Substitutions in a minibinder against an ArsR family transcriptional regulator

The target was an ArsR family transcriptional regulator from Actinomycetes.

Target sequence: MIDSKTVEATNAVSGPIEVLQAIADPVRWTVLDLLAEAPRCVCKLQDQIPIAGNLLSYHLKVLREAGLITSVRRGRWIDYSLADDARERMLATLPGAGAPASTDTRRSDTRRTLTES

Starting binder sequence: SEEAVKKLFEEALEAFKAAVKSGKSKEEAFKIYDEKVEEAFKLAGGEDDATIDLLEQFNQAVDEFLEQQ

All structures and effects on binding were computed predictions, not measurements.

Design 1 made Asp53Leu + Leu55Glu in the starting binder, the first incumbent. Asp53 had formed salt bridges with target Lys61 and Arg64, and Leu55 had rested against target Arg73, Arg76 and Ile78. In short, predicted binding was far worse. The binder could not be placed reliably. Removing a paired charge and putting an acid beside nonpolar atoms could each have contributed.

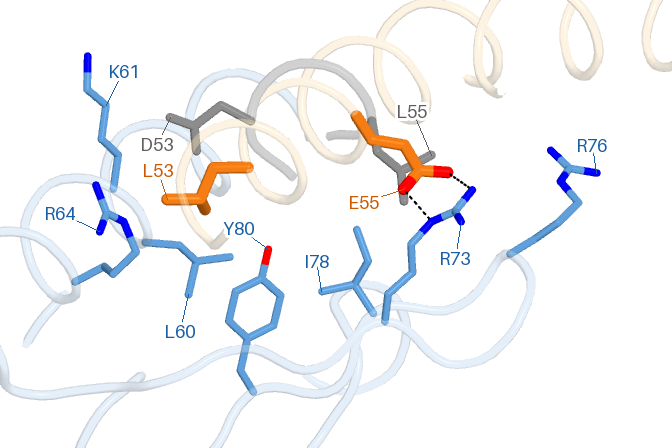
Asp53Leu + Leu55Glu near target Lys61, Arg64, Arg73, Arg76 and Ile78, with old side chains gray, new ones orange and target residues blue. Throughout, dashed lines are the polar contacts of just the one model drawn; the text goes by what most predictions agree on, which may be fewer bonds.

Design 2, Leu55Phe + Glu56Lys, changed the same leucine and a glutamate that had hydrogen-bonded to target Ser57 and Tyr80 and touched Ile78. What the pair did, basically, was sharply reduce predicted binding. No dependable arrangement emerged. The ring may have crowded the leucine's site, or lysine may have been a poor partner for the target's hydroxyls.

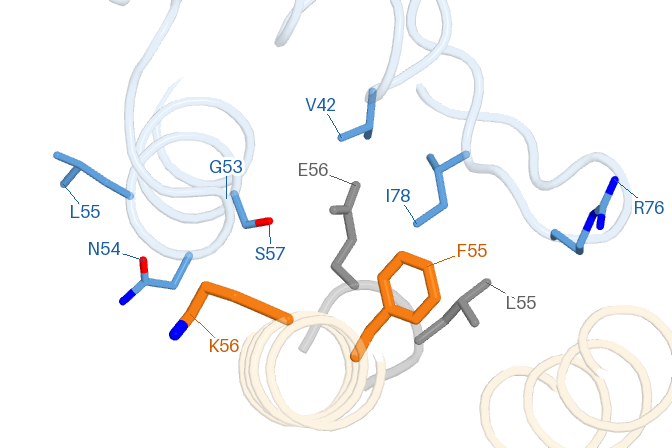
Leu55Phe + Glu56Lys with target Ser57, Arg76 and Ile78.

Design 3, Glu47Asp + Leu55Trp, altered that leucine along with a loop glutamate salt-bridged to target Arg73. Should both be made, the prediction ran, recognition would deteriorate greatly. Both new residues kept the old partners, but binder Tyr33 lost target Arg76 and binder Glu56 lost target Tyr80. The bulky indole plausibly displaced its neighbours, although it was not tested alone.

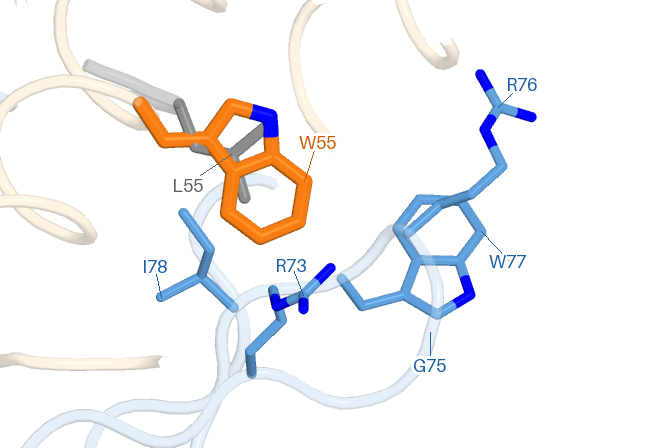
Leu55Trp among target Arg73, Arg76 and Ile78.

Design 4 was Asp34Ala + Phe41Glu + Leu55Asp. Asp34 had paired with target Arg76, Phe41 had lain against target Arg73, and Leu55 had touched both. The variant gave a large predicted affinity loss. Its placement was uncertain. Acids near these arginines apparently could not make up for losing an existing salt bridge and nonpolar support together.

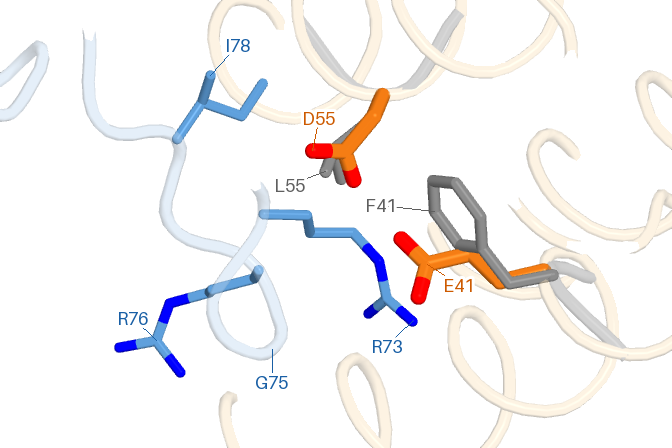
Leu55Asp + Phe41Glu laid onto the earlier design's pose, with target Arg73, Arg76 and Ile78.

Design 5 combined Glu38Gly + Phe41Leu + Asp49Ala. Glu38 had formed a salt bridge with target Arg73, which Phe41 also touched, while Asp49 had met target Arg64. Relative to the incumbent, modelled binding fell steeply. The new contacts could not be trusted. Trimming the arginines' partners was a likely cause, and glycine may also have loosened the binder's second helix.

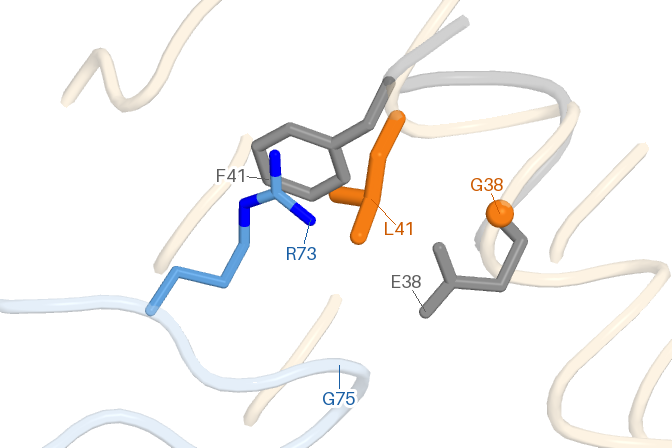
Phe41Leu + Glu38Gly beside target Arg73 and Gly75.

Design 6 introduced Phe30Tyr + Glu38Trp + Glu47Gln. Phe30 had touched target Arg76, and both glutamates had paired with target Arg73. In their presence, predicted binding appeared greatly diminished. The binder found no convincing position, perhaps because target Arg73 was left without its acidic partners.

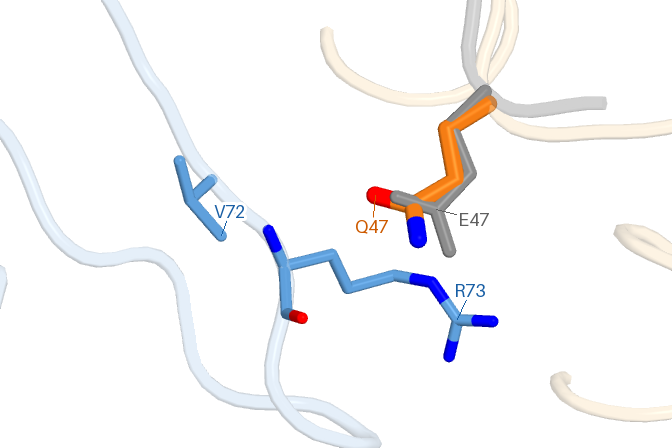
Glu47Gln laid onto the earlier design's pose, beside target Val72 and Arg73.

Design 7, Asp34Leu + Gln60Arg, replaced the acid paired with target Arg76 and a glutamine lying against target Gly53. The computed verdict, briefly put, was much worse. Leu34 touched target Gly75 and Arg76, and Arg60 stayed against target Gly53. Contact survived without the salt bridge, suggesting that losing an acid and adding a base suited this positively charged surface poorly.

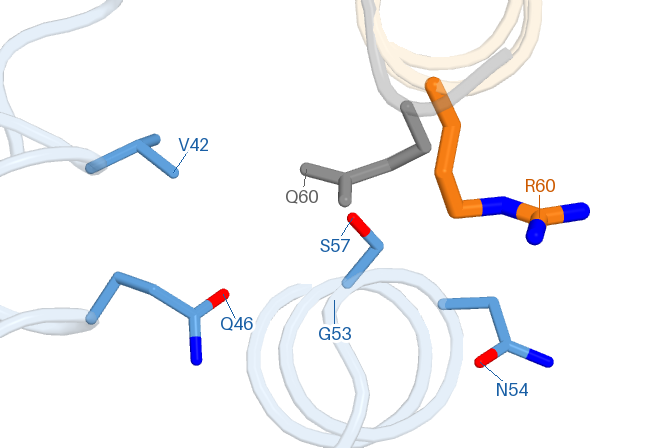
Gln60Arg near target Gly53, Asn54 and Ser57.

Design 8, Glu38Tyr + Asp53Trp, put aromatics in place of acids that had paired with target Arg73 and with target Lys61 and Arg64, respectively. Its basic effect was to cut predicted binding severely. Tyr38 made no lasting contact, while Trp53 lay against target Ser57, Tyr58 and Lys61. That packing probably could not repay the lost charge pairs.

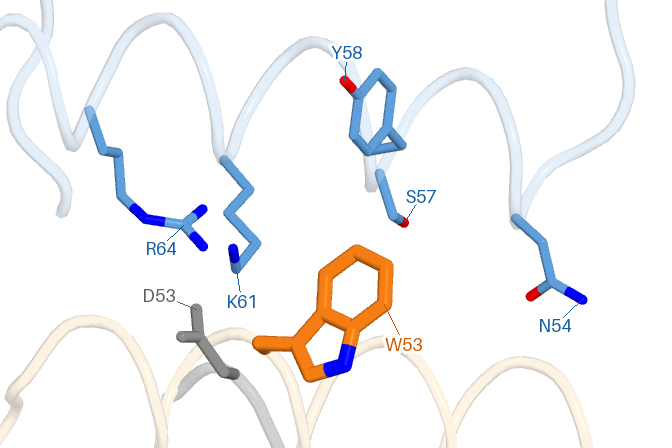
Asp53Trp with target Ser57, Tyr58, Lys61 and Arg64.

Design 9 was Val37Leu + Asn59Trp. Val37 had only grazed target Arg73 and Gly75, and Asn59 had hydrogen-bonded to the backbone of target Arg76. With these made, recognition was expected to deteriorate markedly. Leu37 reached target Arg76 and Trp59 met target Trp77, but the backbone bond disappeared. Its loss, or the added bulk at either position, may have been responsible.

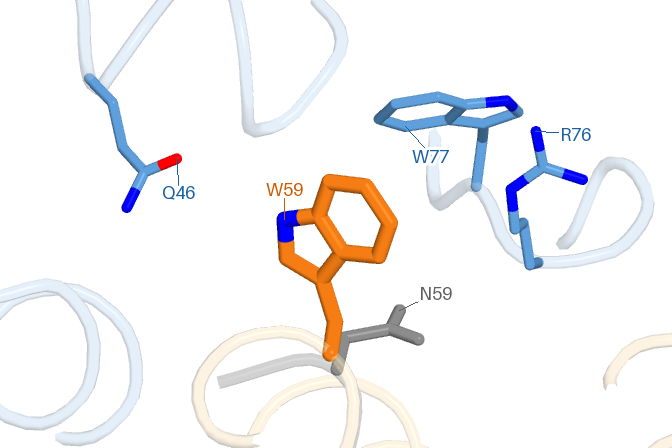
Asn59Trp beside target Arg76 and Trp77.

Design 10 was Leu43Lys + Glu56Asn. Leu43 had made no consistent target contact, whereas Glu56 had hydrogen-bonded to target Ser57 and Tyr80 and touched Ile78. The variant yielded a predicted affinity gain, and both substitutions entered the incumbent. Lys43 stayed out of the interface. Asn56 kept target Ile78 and the Tyr80 bond but gave up the Ser57 bond. A short neutral amide may have been cheaper to bury there than a charge, though a contribution from Lys43 could not be excluded.

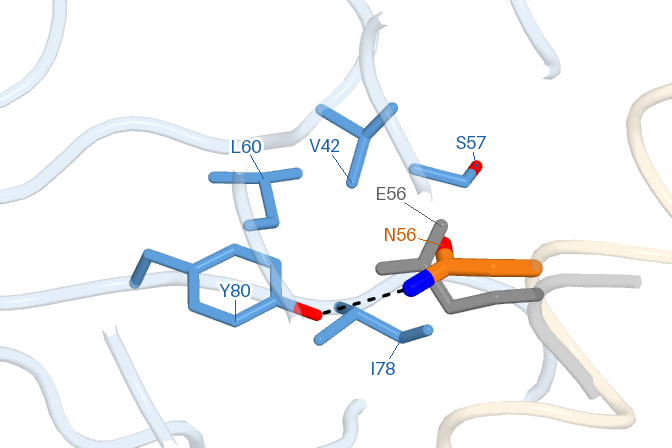
Glu56Asn with target Ser57, Ile78 and Tyr80.

Design 11, Phe41Trp + Asp49His, changed the ring against target Arg73 and an aspartate that by then formed a salt bridge with target Arg64. Compared with the incumbent, it greatly reduced modelled binding. Trp41 touched target Arg73 and Ile78, and His49 hydrogen-bonded to target Arg64, but binder Glu47 and Ile52 lost target Arg73. Weaker charge pairing at both arginines was a plausible explanation.

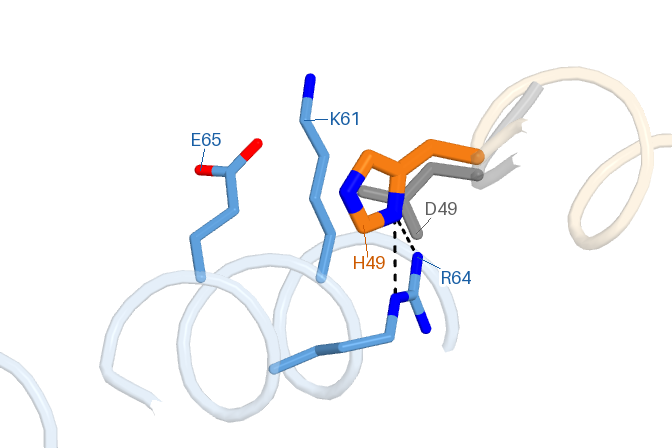
Asp49His near target Lys61, Arg64 and Glu65, with the old binder laid onto the new pose.

Design 12, Phe30Ile + Asn59Thr, altered the ring touching target Arg76 and the amide bonded to its backbone. With this pair present, computed binding appeared much weaker. Ile30 only brushed the arginine, while Thr59 kept the backbone bond and touched target Arg76 and Trp77. Binder Ile52 lost target Arg73. The missing aromatic face may have mattered, as may the poor fit of beta-branched residues in helices.

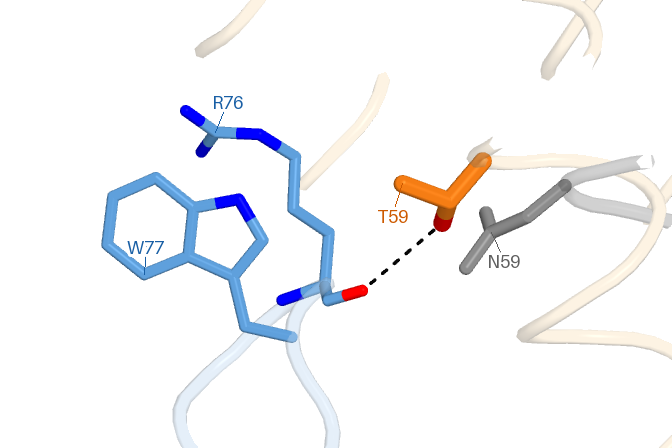
Asn59Thr beside target Arg76 and Trp77.

Design 13 made Asp34Asn + Glu47Asp + Asp53Glu, at acids salt-bridged to target Arg76, Arg73 and Arg64, respectively. Summed up, the prediction was far worse. Asp47 kept its bridge, but Asn34 offered only a hydrogen bond, Glu53 had no stable contact, and binder Ile52 again lost target Arg73. This suggested that charge at position 34 or length at 53 mattered even among similar residues.

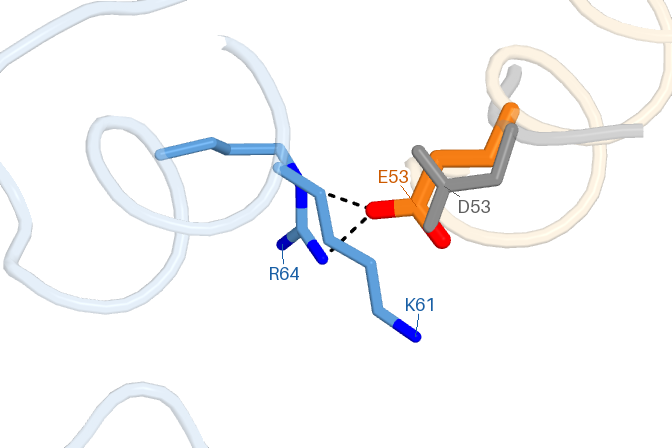
Asp53Glu with target Lys61 and Arg64.

Design 14 was Glu38Asp + Ile52Tyr. Glu38 had paired with target Arg73, and Ile52 had sat against target Arg73 and Ile78. In essence, the pair reduced predicted binding, though less drastically than the earlier losses. Asp38 kept the bridge, and Tyr52 hydrogen-bonded to target Ser71 while touching Arg64 and Ile78. Binder Asp34 and Asp49 found new contacts, but Asp53 lost its bridge to target Arg64 and Asn56 its bond to target Tyr80. Accommodating the ring may have shifted the binder.

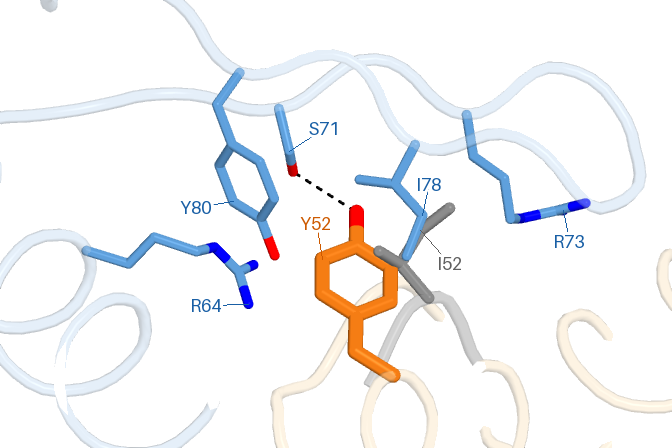
Ile52Tyr among target Arg64, Ser71, Arg73 and Ile78.

Design 15, Glu47His + Asn56Tyr, replaced the loop's partner for target Arg73 and the amide contacting target Ile78 and Tyr80. Were both made, recognition was predicted to decline steeply. No reliable complex resulted. Mostly neutral histidine would be a poor stand-in for the acid, and tyrosine may have been too large for its site.

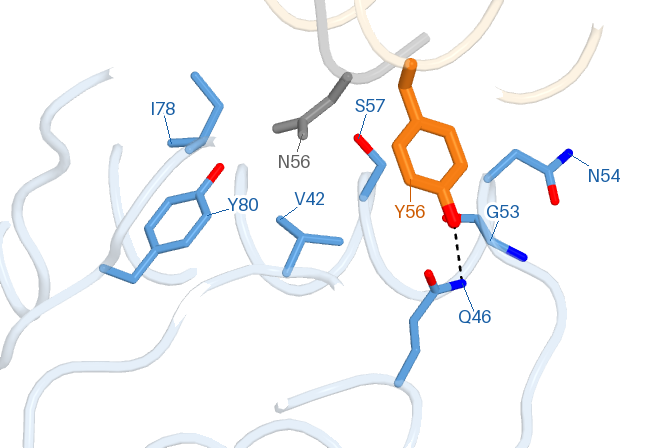
Asn56Tyr near target Ser57, Ile78 and Tyr80.

Design 16, Glu38Tyr + Asp53Glu, revisited acids paired with target Arg73 and Arg64. The variant brought a heavy loss of predicted affinity. Its pose was unresolved, but each new residue had lacked a lasting contact in an earlier design, so both salt bridges were probably forfeited.

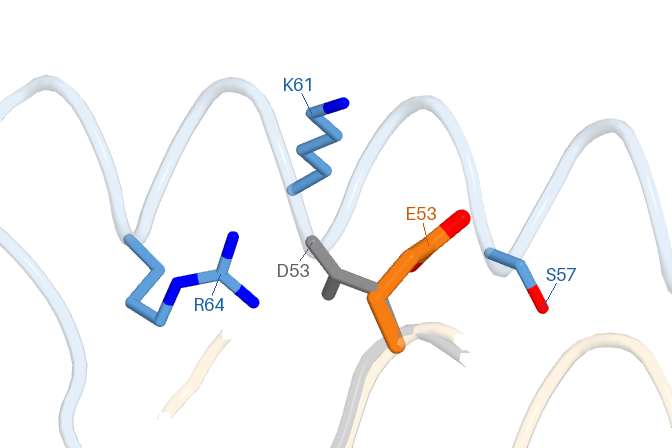
Asp53Glu laid onto the earlier design's pose, with target Ser57, Lys61 and Arg64.

Design 17 was Asp49Glu + Gln60Asn. Asp49 had paired with target Arg64, and Gln60 had touched target Gly53. Relative to the incumbent, predicted binding improved greatly, and both substitutions were carried forward. Glu49 kept the bridge, while Asn60 hydrogen-bonded to target Asn54, Ser57 and the backbone of Gly53. Binder Asp53 also regained its bridge to target Lys61. The shorter amide may have fitted this polar patch better, or the longer acid may have eased the seating of the third helix; neither was tested alone.

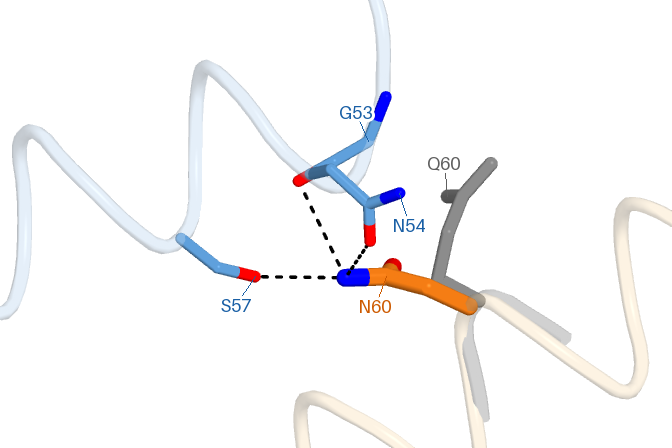
Gln60Asn with target Gly53, Asn54 and Ser57.

Design 18, Asn56Glu + Asn60Glu, changed the amides bonded to target Tyr80 and to that polar patch. In the presence of both acids, modelled binding appeared sharply diminished. Glu56 retained target Ile78 and Tyr80. Glu60 still touched target Asn54 but hydrogen-bonded only to target Ser57. The lost bonds, or the cost of burying charges without basic partners, could have explained the drop.

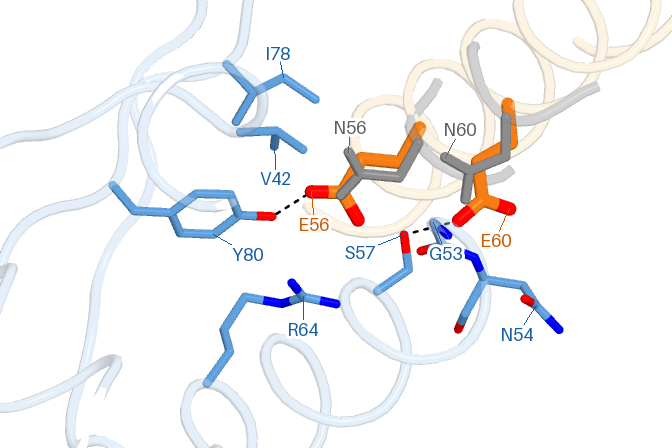
Asn56Glu + Asn60Glu near target Gly53, Asn54, Ser57, Ile78 and Tyr80.

Design 19 combined Leu13Val + Glu47Asp + Asn60Ser. Leu13 had made no persistent target contact, Glu47 had paired with target Arg73, and Asn60 had bonded to target Gly53, Asn54 and Ser57. In a word, predicted binding was better, and all three were kept. Val13 stayed out of contact, Asp47 held the bridge, and Ser60 merely touched target Gly53. Binder Glu49 traded its bridge to target Arg64 for contact with target Thr70 and hydrogen bonds to the side chain and backbone of target Ser71, while binder Asp53 lost its bridge to target Lys61. These mixed changes did not clearly explain the gain, but they suggested that the hydrogen bonds of Asn60 were dispensable.

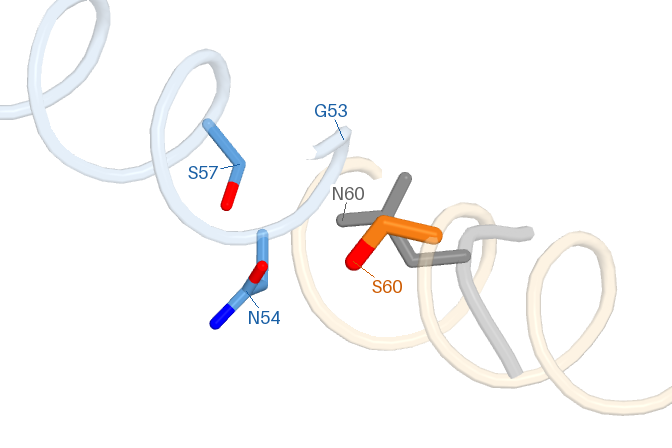
Asn60Ser with target Gly53, Asn54 and Ser57.

Design 19 was the best overall, with predicted binding far better than at the start. It carried Leu13Val + Leu43Lys + Glu47Asp + Asp49Glu + Glu56Asn + Gln60Ser.

Final binder sequence: SEEAVKKLFEEAVEAFKAAVKSGKSKEEAFKIYDEKVEEAFKKAGGDDEATIDLLNQFNSAVDEFLEQQ

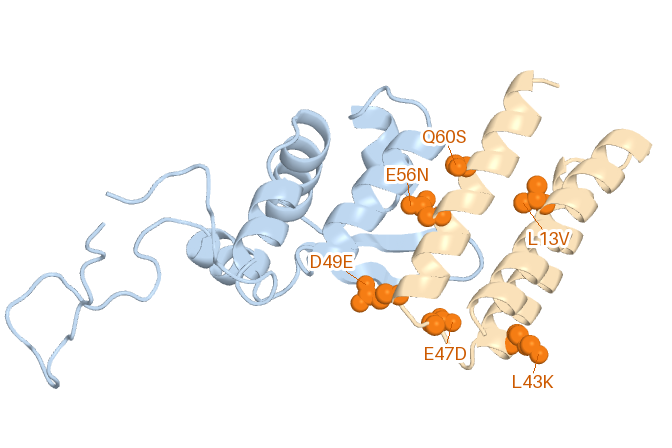
The whole final complex, with the target pale blue, the binder pale orange and side chains that differ from the start as orange spheres.

The predictions favored a binder that met target Arg73 and Arg76 with both acids and nonpolar support. Target Arg76 was held by binder Asp34, Phe30 and Tyr33, with Asn59 bonded to its backbone. Target Arg73 was held by binder Glu38, Phe41 and either acid at 47. Medium-sized aliphatic residues, binder Ile52 and Leu55, covered target Ile78. Near target Arg64, the preferred binder had aspartate at 53 and glutamate at 49, the latter also reaching target Ser71. Small, neutral polar residues were favored at binder positions 56 and 60: asparagine facing target Tyr80, and asparagine or serine facing target Gly53.

Because substitutions always came in groups, each positional preference remained an inference. Taken together, the predictions argued against removing the acids that paired with the arginines, lengthening binder Asp53, placing charge at binder positions 55, 56 or 60, and adding large aromatics along the third helix, even where they made new contacts.